# Fitting a minibinder to a STAS domain

How can a small protein cover exposed hydrocarbon while satisfying the polar groups scattered through it? This site on the target, a STAS domain-containing protein, mixes leucine-rich helices with hydroxyls, amides and charged side chains. Covering the first sheds water profitably, but the rest generally need new partners when buried.

Target sequence: MTAFELPAIIDLDAIDAIRDRLADALEEGSVTVSGAGVERVSTNGLLLLVSAAETARRNHFEFAIATPSAAMGAAIERLGLSAQFSGMMRQ

Starting binder, 91 residues: SNNLTLKEFKRIEKPKGYSEAIAILYGYVRKEKGNEAAKEFALEGIKELYEKFKSKDKKGFKKSLEEFLEVIKEKFPDDYEELKKMVESLQ

Here is the predicted structure of the unmutated complex.
């Protein structure tokens, strides 16, 4: 199990670094990220995480978000993406 | 699933890649929460793109927005006129 923490603010300024780390990691195996520290996530930040899950699925690996923060959960629900995230969320 | 992978998302680093991801997830949000929620979802994603790219790649942003609206016009014609108006008010 390798955990990598999502930053407090996930918006377009953070996406390039997160994308690069996740793409590299998901070439090698399953990935779990911690959402515990997330204070704010934009719509495009959520789209990135959906793409991480799709990448894992196609590579026959798993992508999971451990301990998603209340802010992350609220953003997912408010933007109507609960079904997209249900398989990757780990409380 | 027709979601973009990180490689597809990564290779489309300009506004087009993000607007394409928004268009794909628009249908899922619309199915789950209705067309008003889908329009709000899309507008929030597009606002972030506008703020990021308005001074850096204005032509790319406008082109990606036109392509997004063409997808909506084709797949969800009832949503098109209001969404077009909402999006055009950002400019």
């Amino acid at each position: 199990m390798t955990a990598f923490e999502l930053p407090a603010i996930i918006d377009l300024d953070a996406i390039d670094a997160i994308r690069d780390r996740l793409a590299d990691a998901l070439e090698e195996g399953s990935v779990t990220v911690s959402g515990a520290g997330v204070e704010r996530v934009s719509t495009n930040g959520l789209l990135l995480l959906v793409s991480a899950a799709e990448t894992a699925r196609r590579n026959h690996f798993e992508f999971a978000i451990a301990t998603p923060s209340a802010a992350m959960g609220a953003a997912i629900e408010r933007l109507g993406l609960s079904a997209q995230f249900s398989g990757m969320m780990r409380q | 699933s027709n979601n973009l992978t990180l490689k597809e998302f990564k290779r489309i680093e300009k506004p087009k890649g993000y607007s394409e991801a928004i268009a794909i997830l628009y249908g899922y949000v619309r199915k789950e929460k209705g067309n008003e929620a889908a329009k709000e979802f899309a507008l929030e994603g597009i606002k972030e793109l506008y703020e990021k790219f308005k001074s850096k790649d204005k032509k790319g942003f406008k082109k990606s927005l036109e392509e997004f609206l063409e997808v909506i016009k084709e797949k969800f014609p009832d949503d098109y006129e209001e969404l077009k108006k909402m999006v055009e008010s950002l400019q």

All structures and binding effects here are computed predictions, not experimental findings. Each trial mutates the incumbent, the best binder so far, and its mutations carry forward only if the variant takes that place.

## 1. Thr5Gln

Q: Does Thr5Gln favour binding or disfavour it?

A: It is predicted to disfavour it strongly. Thr5, in the binder's opening loop, rests against target Thr55 and Arg58, whereas glutamine finds no lasting partner. Neighbouring contacts go too: binder Asn3 with target Val50, binder Leu4 with target Ser51, and binder Lys7 with target Glu27. The short, branched threonine may help position the whole segment.

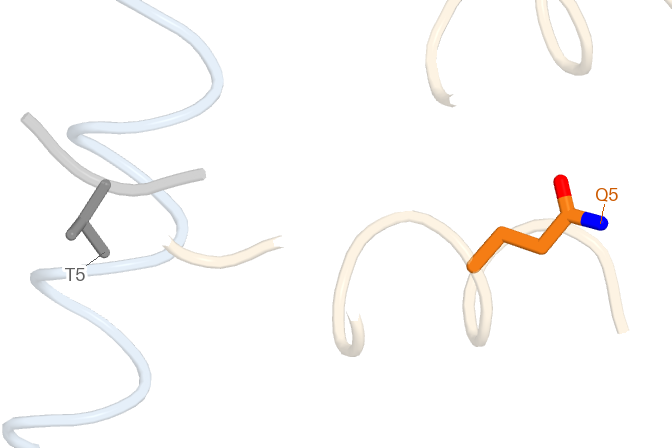
Thr5Gln, with the old binder laid onto the new pose and no target residue near enough to draw; close-ups show old side chains gray, new ones orange and target residues blue. Here and below, any dashes link polar atoms that lie close in one sampled model; only those that persist from model to model count as bonds in the text.

## 2. Ala21Leu

Q: In which direction does Ala21Leu shift affinity?

A: Downward; predicted affinity drops steeply. In the binder's second helix, alanine and leucine both lie against target Leu47. The larger side chain gains no new partner, but the contacts do not explain the loss.

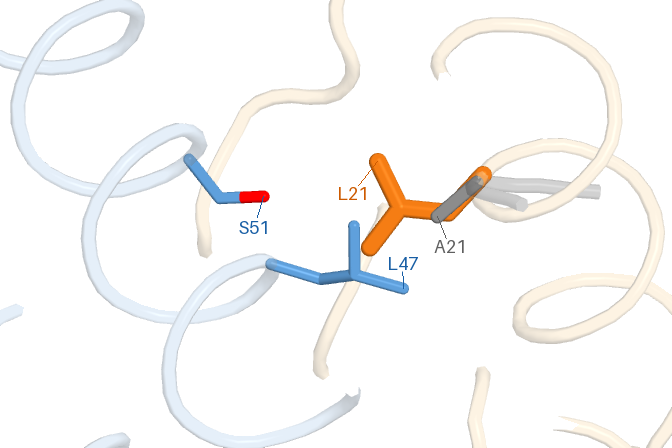
Ala21Leu beside target Leu47 and Ser51.

## 3. Ala21Leu and Glu32Leu

Q: Does the variant with Ala21Leu and Glu32Leu show enhanced affinity over the incumbent?

A: No, modelled affinity is greatly diminished. In the incumbent's second helix, Ala21 meets target Leu47 and Glu32 only grazes target Gly80. The variant cannot be placed reliably on the target, so its contacts are unknown. Adding Glu32Leu does not rescue Ala21Leu.

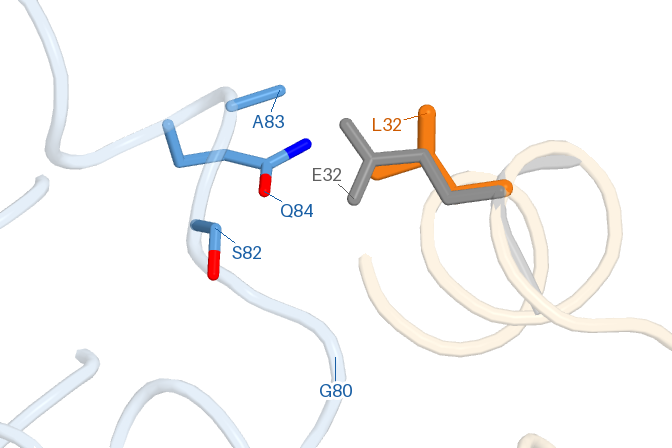
Glu32Leu with target Gly80, Ser82, Ala83 and Gln84.

## 4. Lys7Glu, Phe9Leu and Glu32Leu

Q: What is the expected binding outcome of Lys7Glu, Phe9Leu and Glu32Leu together?

A: Binding is expected to improve, and all three enter the new incumbent. In the binder's first helix, Glu7 gives up lysine's salt bridge to target Glu27, while Leu9 keeps phenylalanine's packing against target Leu48 and Ser51. Binder Leu32 merely brushes target Gly80 and Ala83.

Elsewhere, binder Lys14 gains a salt bridge to target Asp16, and binder Ile22 and Leu25 gain packing against target Leu47 and Leu81, respectively. The second helix may be seated better, though no single mutation can take the credit.

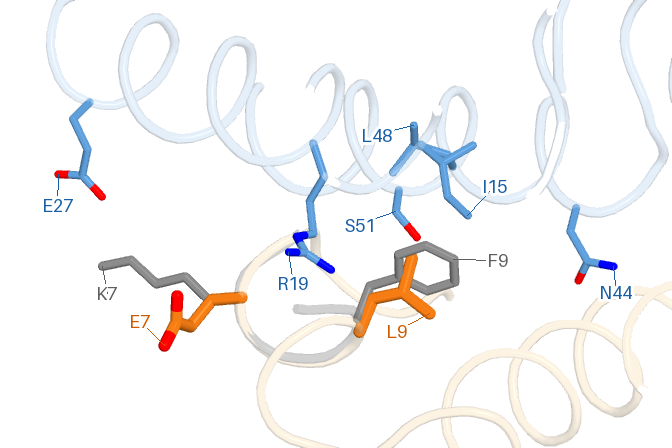
Phe9Leu and Lys7Glu with target residues including Glu27, Leu48 and Ser51.

## 5. Leu4Thr

Q: Should the Leu4Thr variant bind worse than the incumbent?

A: Yes, it is predicted to bind much worse. Leu4, in the binder's opening loop, makes a backbone hydrogen bond to target Ser51, and the variant has no dependable bound arrangement. Threonine could make the same bond, so the contacts leave the cause open; its branching may favour another loop shape.

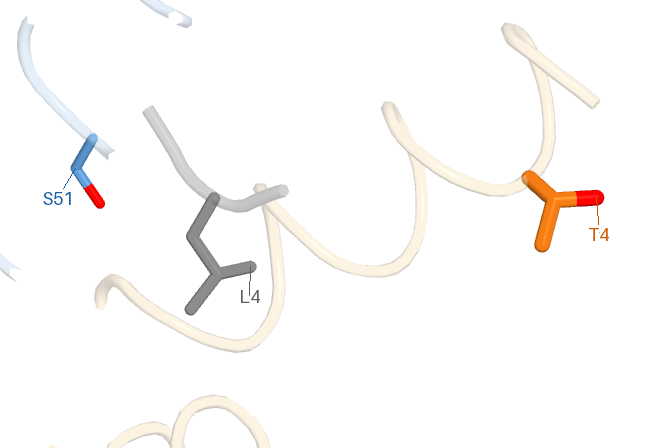
Leu4Thr near target Ser51, with the variant laid onto the earlier design's pose.

## 6. Leu6Ile, Leu9Gln and Lys16Glu

Q: Do Leu6Ile, Leu9Gln and Lys16Glu give a stronger binder, a weaker binder or no change?

A: A far weaker binder, by prediction. Binder Leu6 nestles among target Arg19, Leu22, Ala23, Leu48, Ser51, Ala52 and Thr55. Binder Leu9 also covers target Leu48 and Ser51, while binder Lys16 has no regular partner. The variant's placement is uncertain. Reshaping one leucine and making the other polar could spoil this hydrophobic patch, but the three effects cannot be separated.

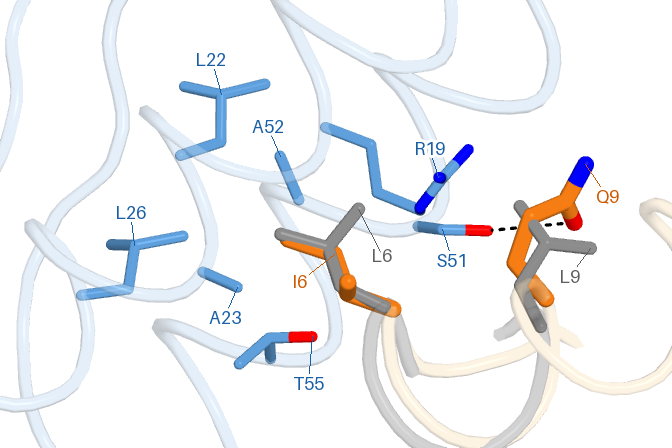
Leu6Ile and Leu9Gln with target residues including Leu22, Ala23, Ser51 and Ala52.

## 7. Ser1Asp, Asn3Tyr and Thr5Leu

Q: Do Ser1Asp, Asn3Tyr and Thr5Leu favour binding or disfavour it?

A: They heavily disfavour it in the model, leaving no trustworthy complex. In the incumbent's loop, Ser1 hydrogen-bonds to target Glu54, Asn3 touches target Val50, Glu54, Arg58 and Gln84, and Thr5 meets target Thr55 and Arg58. Aspartate might repel that glutamate, tyrosine might crowd the loop, or the loss of threonine might again unsettle it.

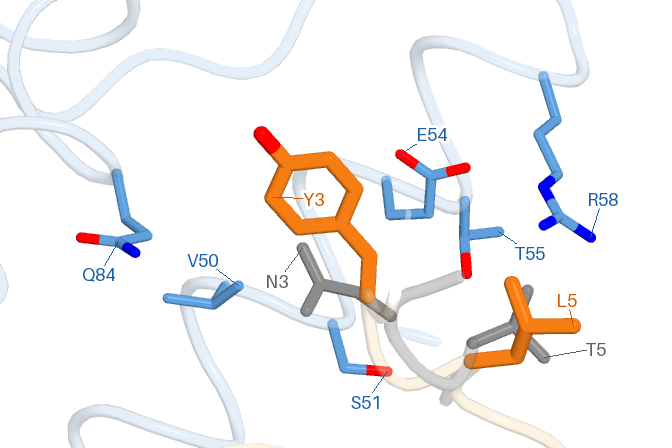
Thr5Leu and Asn3Tyr with target residues including Val50, Glu54, Thr55 and Arg58.

## 8. Lys10Leu

Q: Which way does Lys10Leu move affinity?

A: Downward; computed affinity falls sharply. Lys10, in the binder's first helix, lies along target Arg19 despite their like charges and forms a salt bridge with target Asp20. No clear binding position emerges for the variant. Leucine offers hydrocarbon but no charged tip, which may be what this polar spot misses.

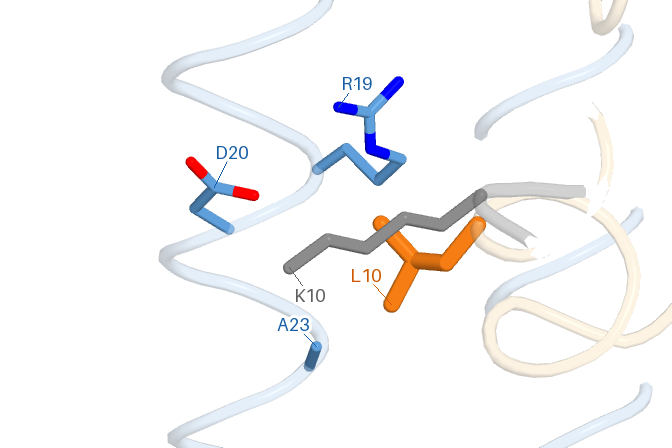
Lys10Leu with target Arg19, Asp20 and Ala23.

## 9. Leu4Thr and Ala21Leu

Q: Does combining Leu4Thr and Ala21Leu enhance affinity over the incumbent?

A: No, predicted affinity is much diminished. The complex is too uncertain to tell whether binder position 4 keeps its backbone bond to target Ser51, or position 21 its contact with target Leu47. Each mutation has already fared badly alone, and pairing them brings no rescue.

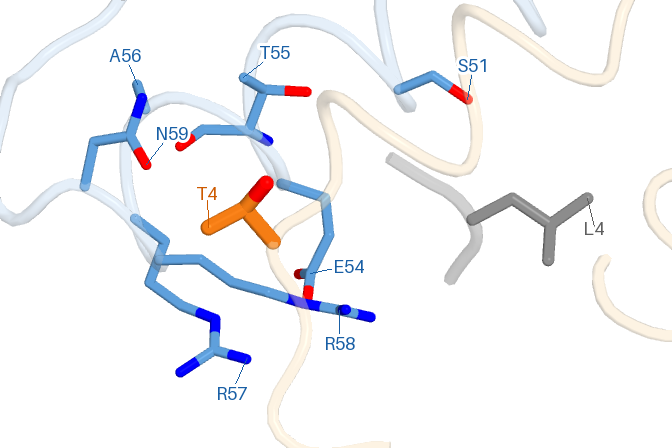
Leu4Thr, with the variant laid onto the earlier design's pose, near target residues including Ser51, Glu54, Thr55 and Arg58.

## 10. Ala21Leu and Tyr28Ser

Q: How is binding expected to change with Ala21Leu and Tyr28Ser?

A: It is expected to improve greatly, and both mutations join the incumbent. Binder Leu21 retains alanine's contact with target Leu47. Two turns along the same helix, Ser28 hydrogen-bonds to target Gln84, against which tyrosine only packed. Between them, binder Leu25 loses contact with target Leu47 and Leu81.

Every earlier variant containing Leu21 fares poorly, so shrinking residue 28 may let the helix accommodate more bulk at 21. Without a test of Tyr28Ser alone, that remains an inference.

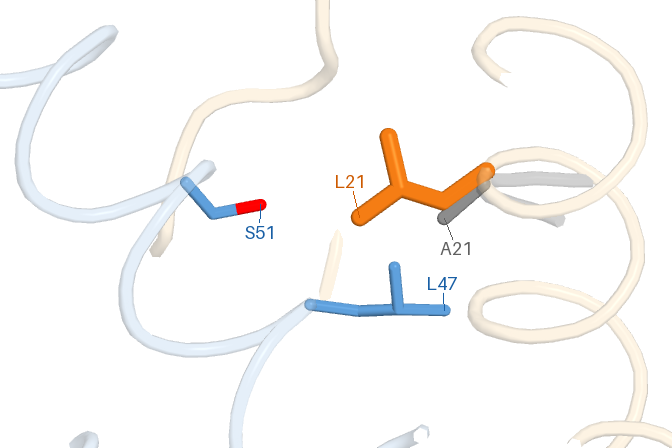
Ala21Leu with target Leu47 and Ser51.

## 11. Leu6Ile

Q: Should Leu6Ile alone bind worse than the incumbent?

A: Yes, far worse, according to the prediction. Isoleucine keeps most of leucine's partners and the backbone hydrogen bond to target Thr55, but no longer reaches target Leu48. Farther away, binder Tyr18, Leu25 and Leu49 lose target Ile15, Val50 and Leu12, respectively. Since the two side chains are isomers, shape probably matters here: branching nearer the backbone may alter how the whole binder sits.

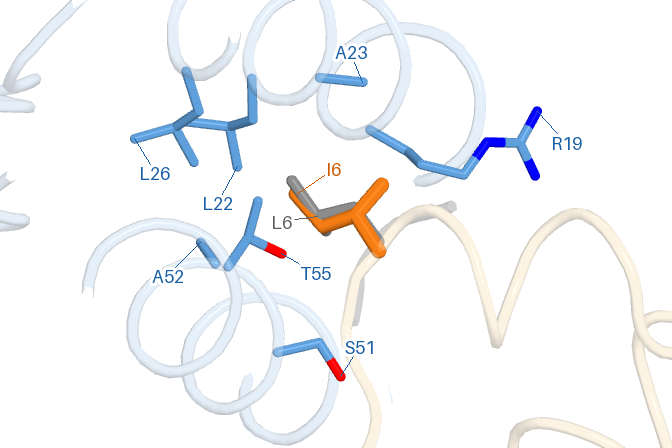
Leu6Ile amid target residues including Arg19, Leu22, Ala23, Ala52 and Thr55.

## 12. Leu49Ala

Q: Does Leu49Ala count as stronger, weaker or unchanged?

A: Much weaker, as modelled. Leu49, in the binder's third helix, covers target Leu12 and Asn44. Alanine is probably too short to do the same, although the variant yields no reliable complex in which to check.

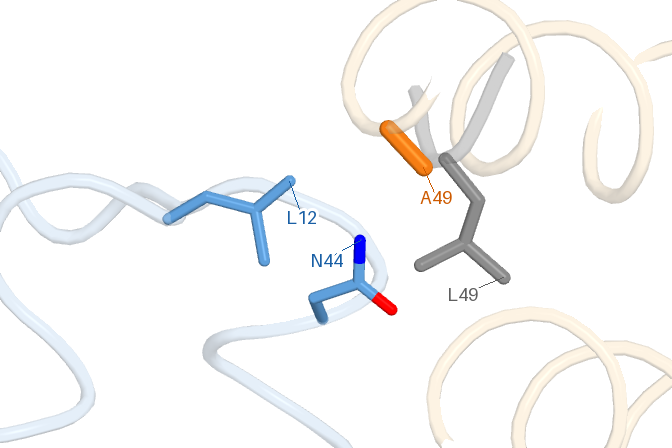
Leu49Ala with target Leu12 and Asn44.

## 13. Glu8Trp and Lys33Gln

Q: Is binding favoured or disfavoured by Glu8Trp and Lys33Gln?

A: It is predicted to be strongly disfavoured. Binder Trp8 leans on target Ser51 in place of glutamate's salt bridge to target Arg58. Binder Gln33 stays against target Gly80 but loses lysine's salt bridge to target Glu77 and its hydrogen bond to that residue's backbone.

The binder also shifts: its Lys52 gains a salt bridge to target Asp16, while its Asn3 leaves target Val50, Glu54 and Arg58. The original charge pairs may help align the partners, though neither mutation is isolated.

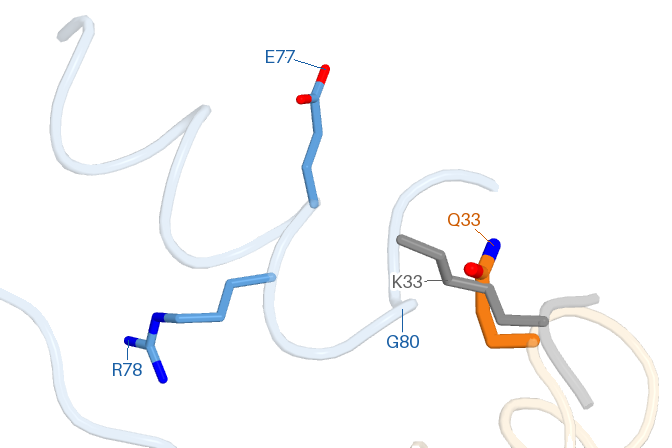
Lys33Gln with target Glu77, Arg78 and Gly80.

## 14. Leu9Val, Lys10Arg and Leu32Tyr

Q: In which direction do Leu9Val, Lys10Arg and Leu32Tyr shift affinity?

A: Downward, by a large predicted margin. The binder's shorter Val9 loses target Leu48 and scarcely reaches target Ser51. Binder Arg10 remains against target Arg19 but lacks the salt bridge to target Asp20. Binder Tyr32 settles onto target Gly80 and Ser82, which leucine only skimmed.

Binder Thr5, Tyr18 and Leu25 gain target Glu54, Leu12 and Leu47, respectively, while binder Leu49 loses target Asn44. The first helix's losses plausibly outweigh the added packing.

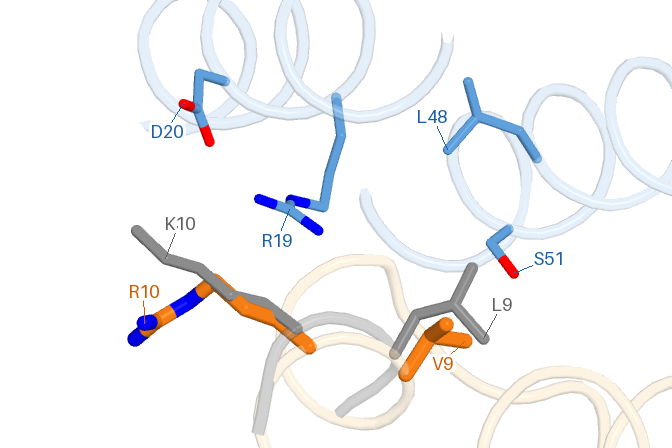
Lys10Arg and Leu9Val with target Arg19, Asp20, Leu48 and Ser51.

## 15. Phe41Tyr and Lys52Leu

Q: Does the variant with Phe41Tyr and Lys52Leu show enhanced affinity?

A: No, computed affinity is severely diminished, and the bound geometry is unresolved. In the incumbent's third helix, Phe41 sits against target Thr43, Leu47 and Leu81, while Lys52 touches target Leu12 and pairs with target Asp13. Adding a hydroxyl to a largely nonpolar patch could be costly, as could removing the salt bridge.

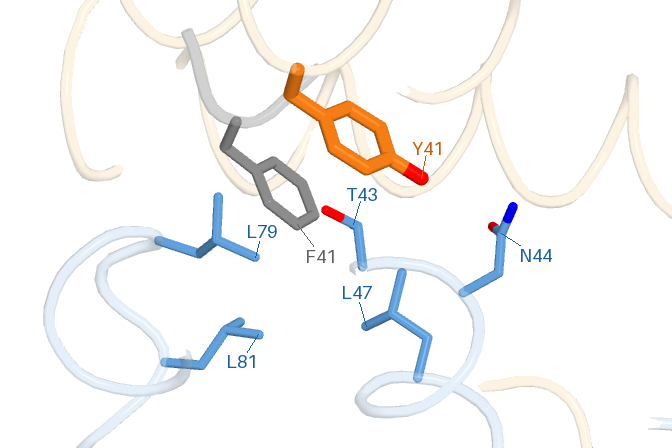
Phe41Tyr with target Thr43, Asn44, Leu47, Leu79 and Leu81.

## 16. Glu48Gln

Q: What binding outcome is expected for Glu48Gln?

A: Binding is expected to be badly impaired. Glu48, in the binder's third helix, packs against target Leu12 and Asn44 and hydrogen-bonds to their backbones, with further bonds to target Ser42 and Asn44. The variant cannot be positioned with confidence. Glutamine removes the charge and replaces an accepting oxygen with a donor group, which probably mismatches this network.

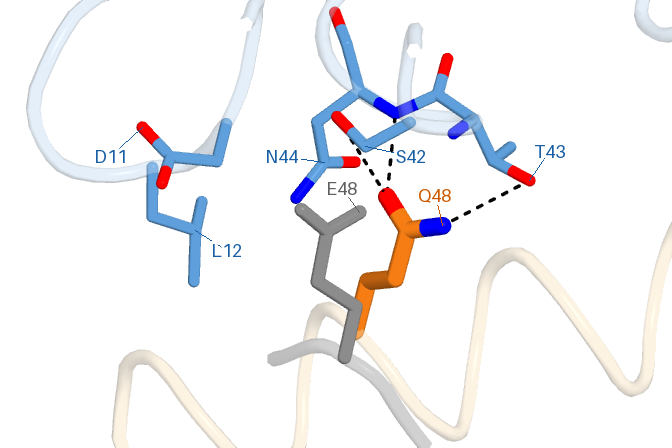
Glu48Gln with target Asp11, Leu12, Ser42, Thr43 and Asn44.

## 17. Asn3Ala

Q: Should the Asn3Ala variant bind worse than the incumbent?

A: No, it is predicted to bind better, and it becomes the incumbent. Binder Ala3 loses asparagine's contact with target Val50 but keeps the packing against target Glu54 and the backbone hydrogen bond to target Arg58. Neither needs a side-chain amide, so alanine may spare the cost of stripping water from one. The contacts alone do not explain the gain.

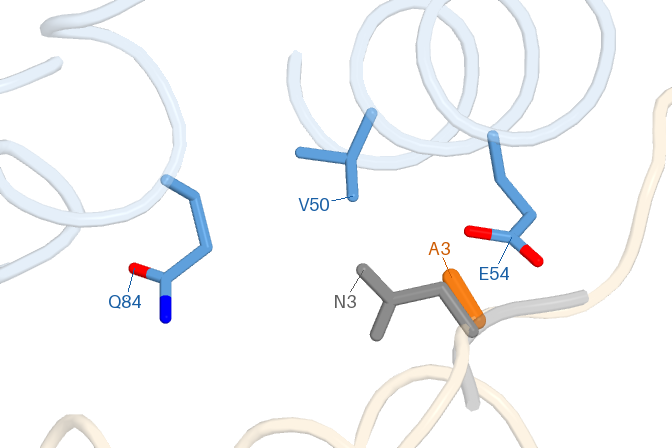
Asn3Ala with target Val50, Glu54 and Gln84.

## What this target wants from a binder

The best design carries Asn3Ala, Lys7Glu, Phe9Leu, Ala21Leu, Tyr28Ser and Glu32Leu, and is predicted to bind far better than the start.

Final sequence: SNALTLEELKRIEKPKGYSELIAILYGSVRKLKGNEAAKEFALEGIKELYEKFKSKDKKGFKKSLEEFLEVIKEKFPDDYEELKKMVESLQ

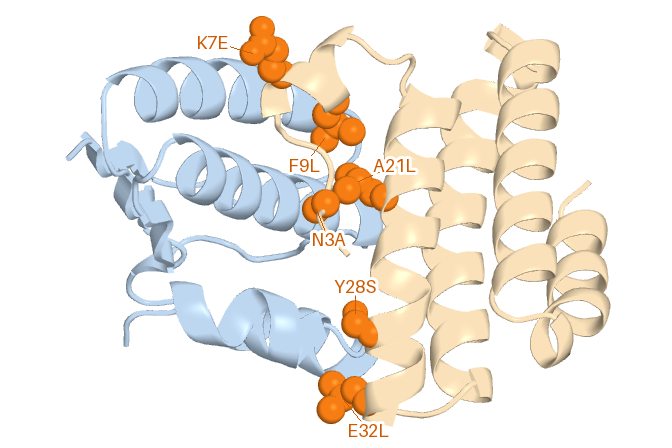
The final complex, with the target pale blue, the binder pale orange and side chains that differ from the start as orange spheres.

Near the binder's beginning, the predictions favour a small Ala3 followed by Leu4 and Thr5, with backbone bonds to target Ser51 and Arg58. They favour leucine at binder position 6, between the target helices bearing Leu22 and Ala52, with binder Leu9 alongside.

Across the centre, the favoured binder covers target Leu47 with nonpolar Leu21, Ile22, Leu25 and Phe41, though Leu21 succeeds only alongside the small, polar Ser28. At target Leu12 and Asn44, the predictions favour the reach of binder Leu49 and the carboxylate of binder Glu48. Around these, binder Glu8 and Glu44 face target arginines, binder Lys14 and Lys52 face target aspartates, and lysines remain at binder positions 10 and 33.

The predictions argue against replacing binder Thr5, trimming Leu49 or giving up the charges at 8, 10, 33 and 52, although several of those changes occur only in combination. They also warn against assuming that similar side chains are interchangeable: both Leu6Ile and Glu48Gln bring large predicted losses.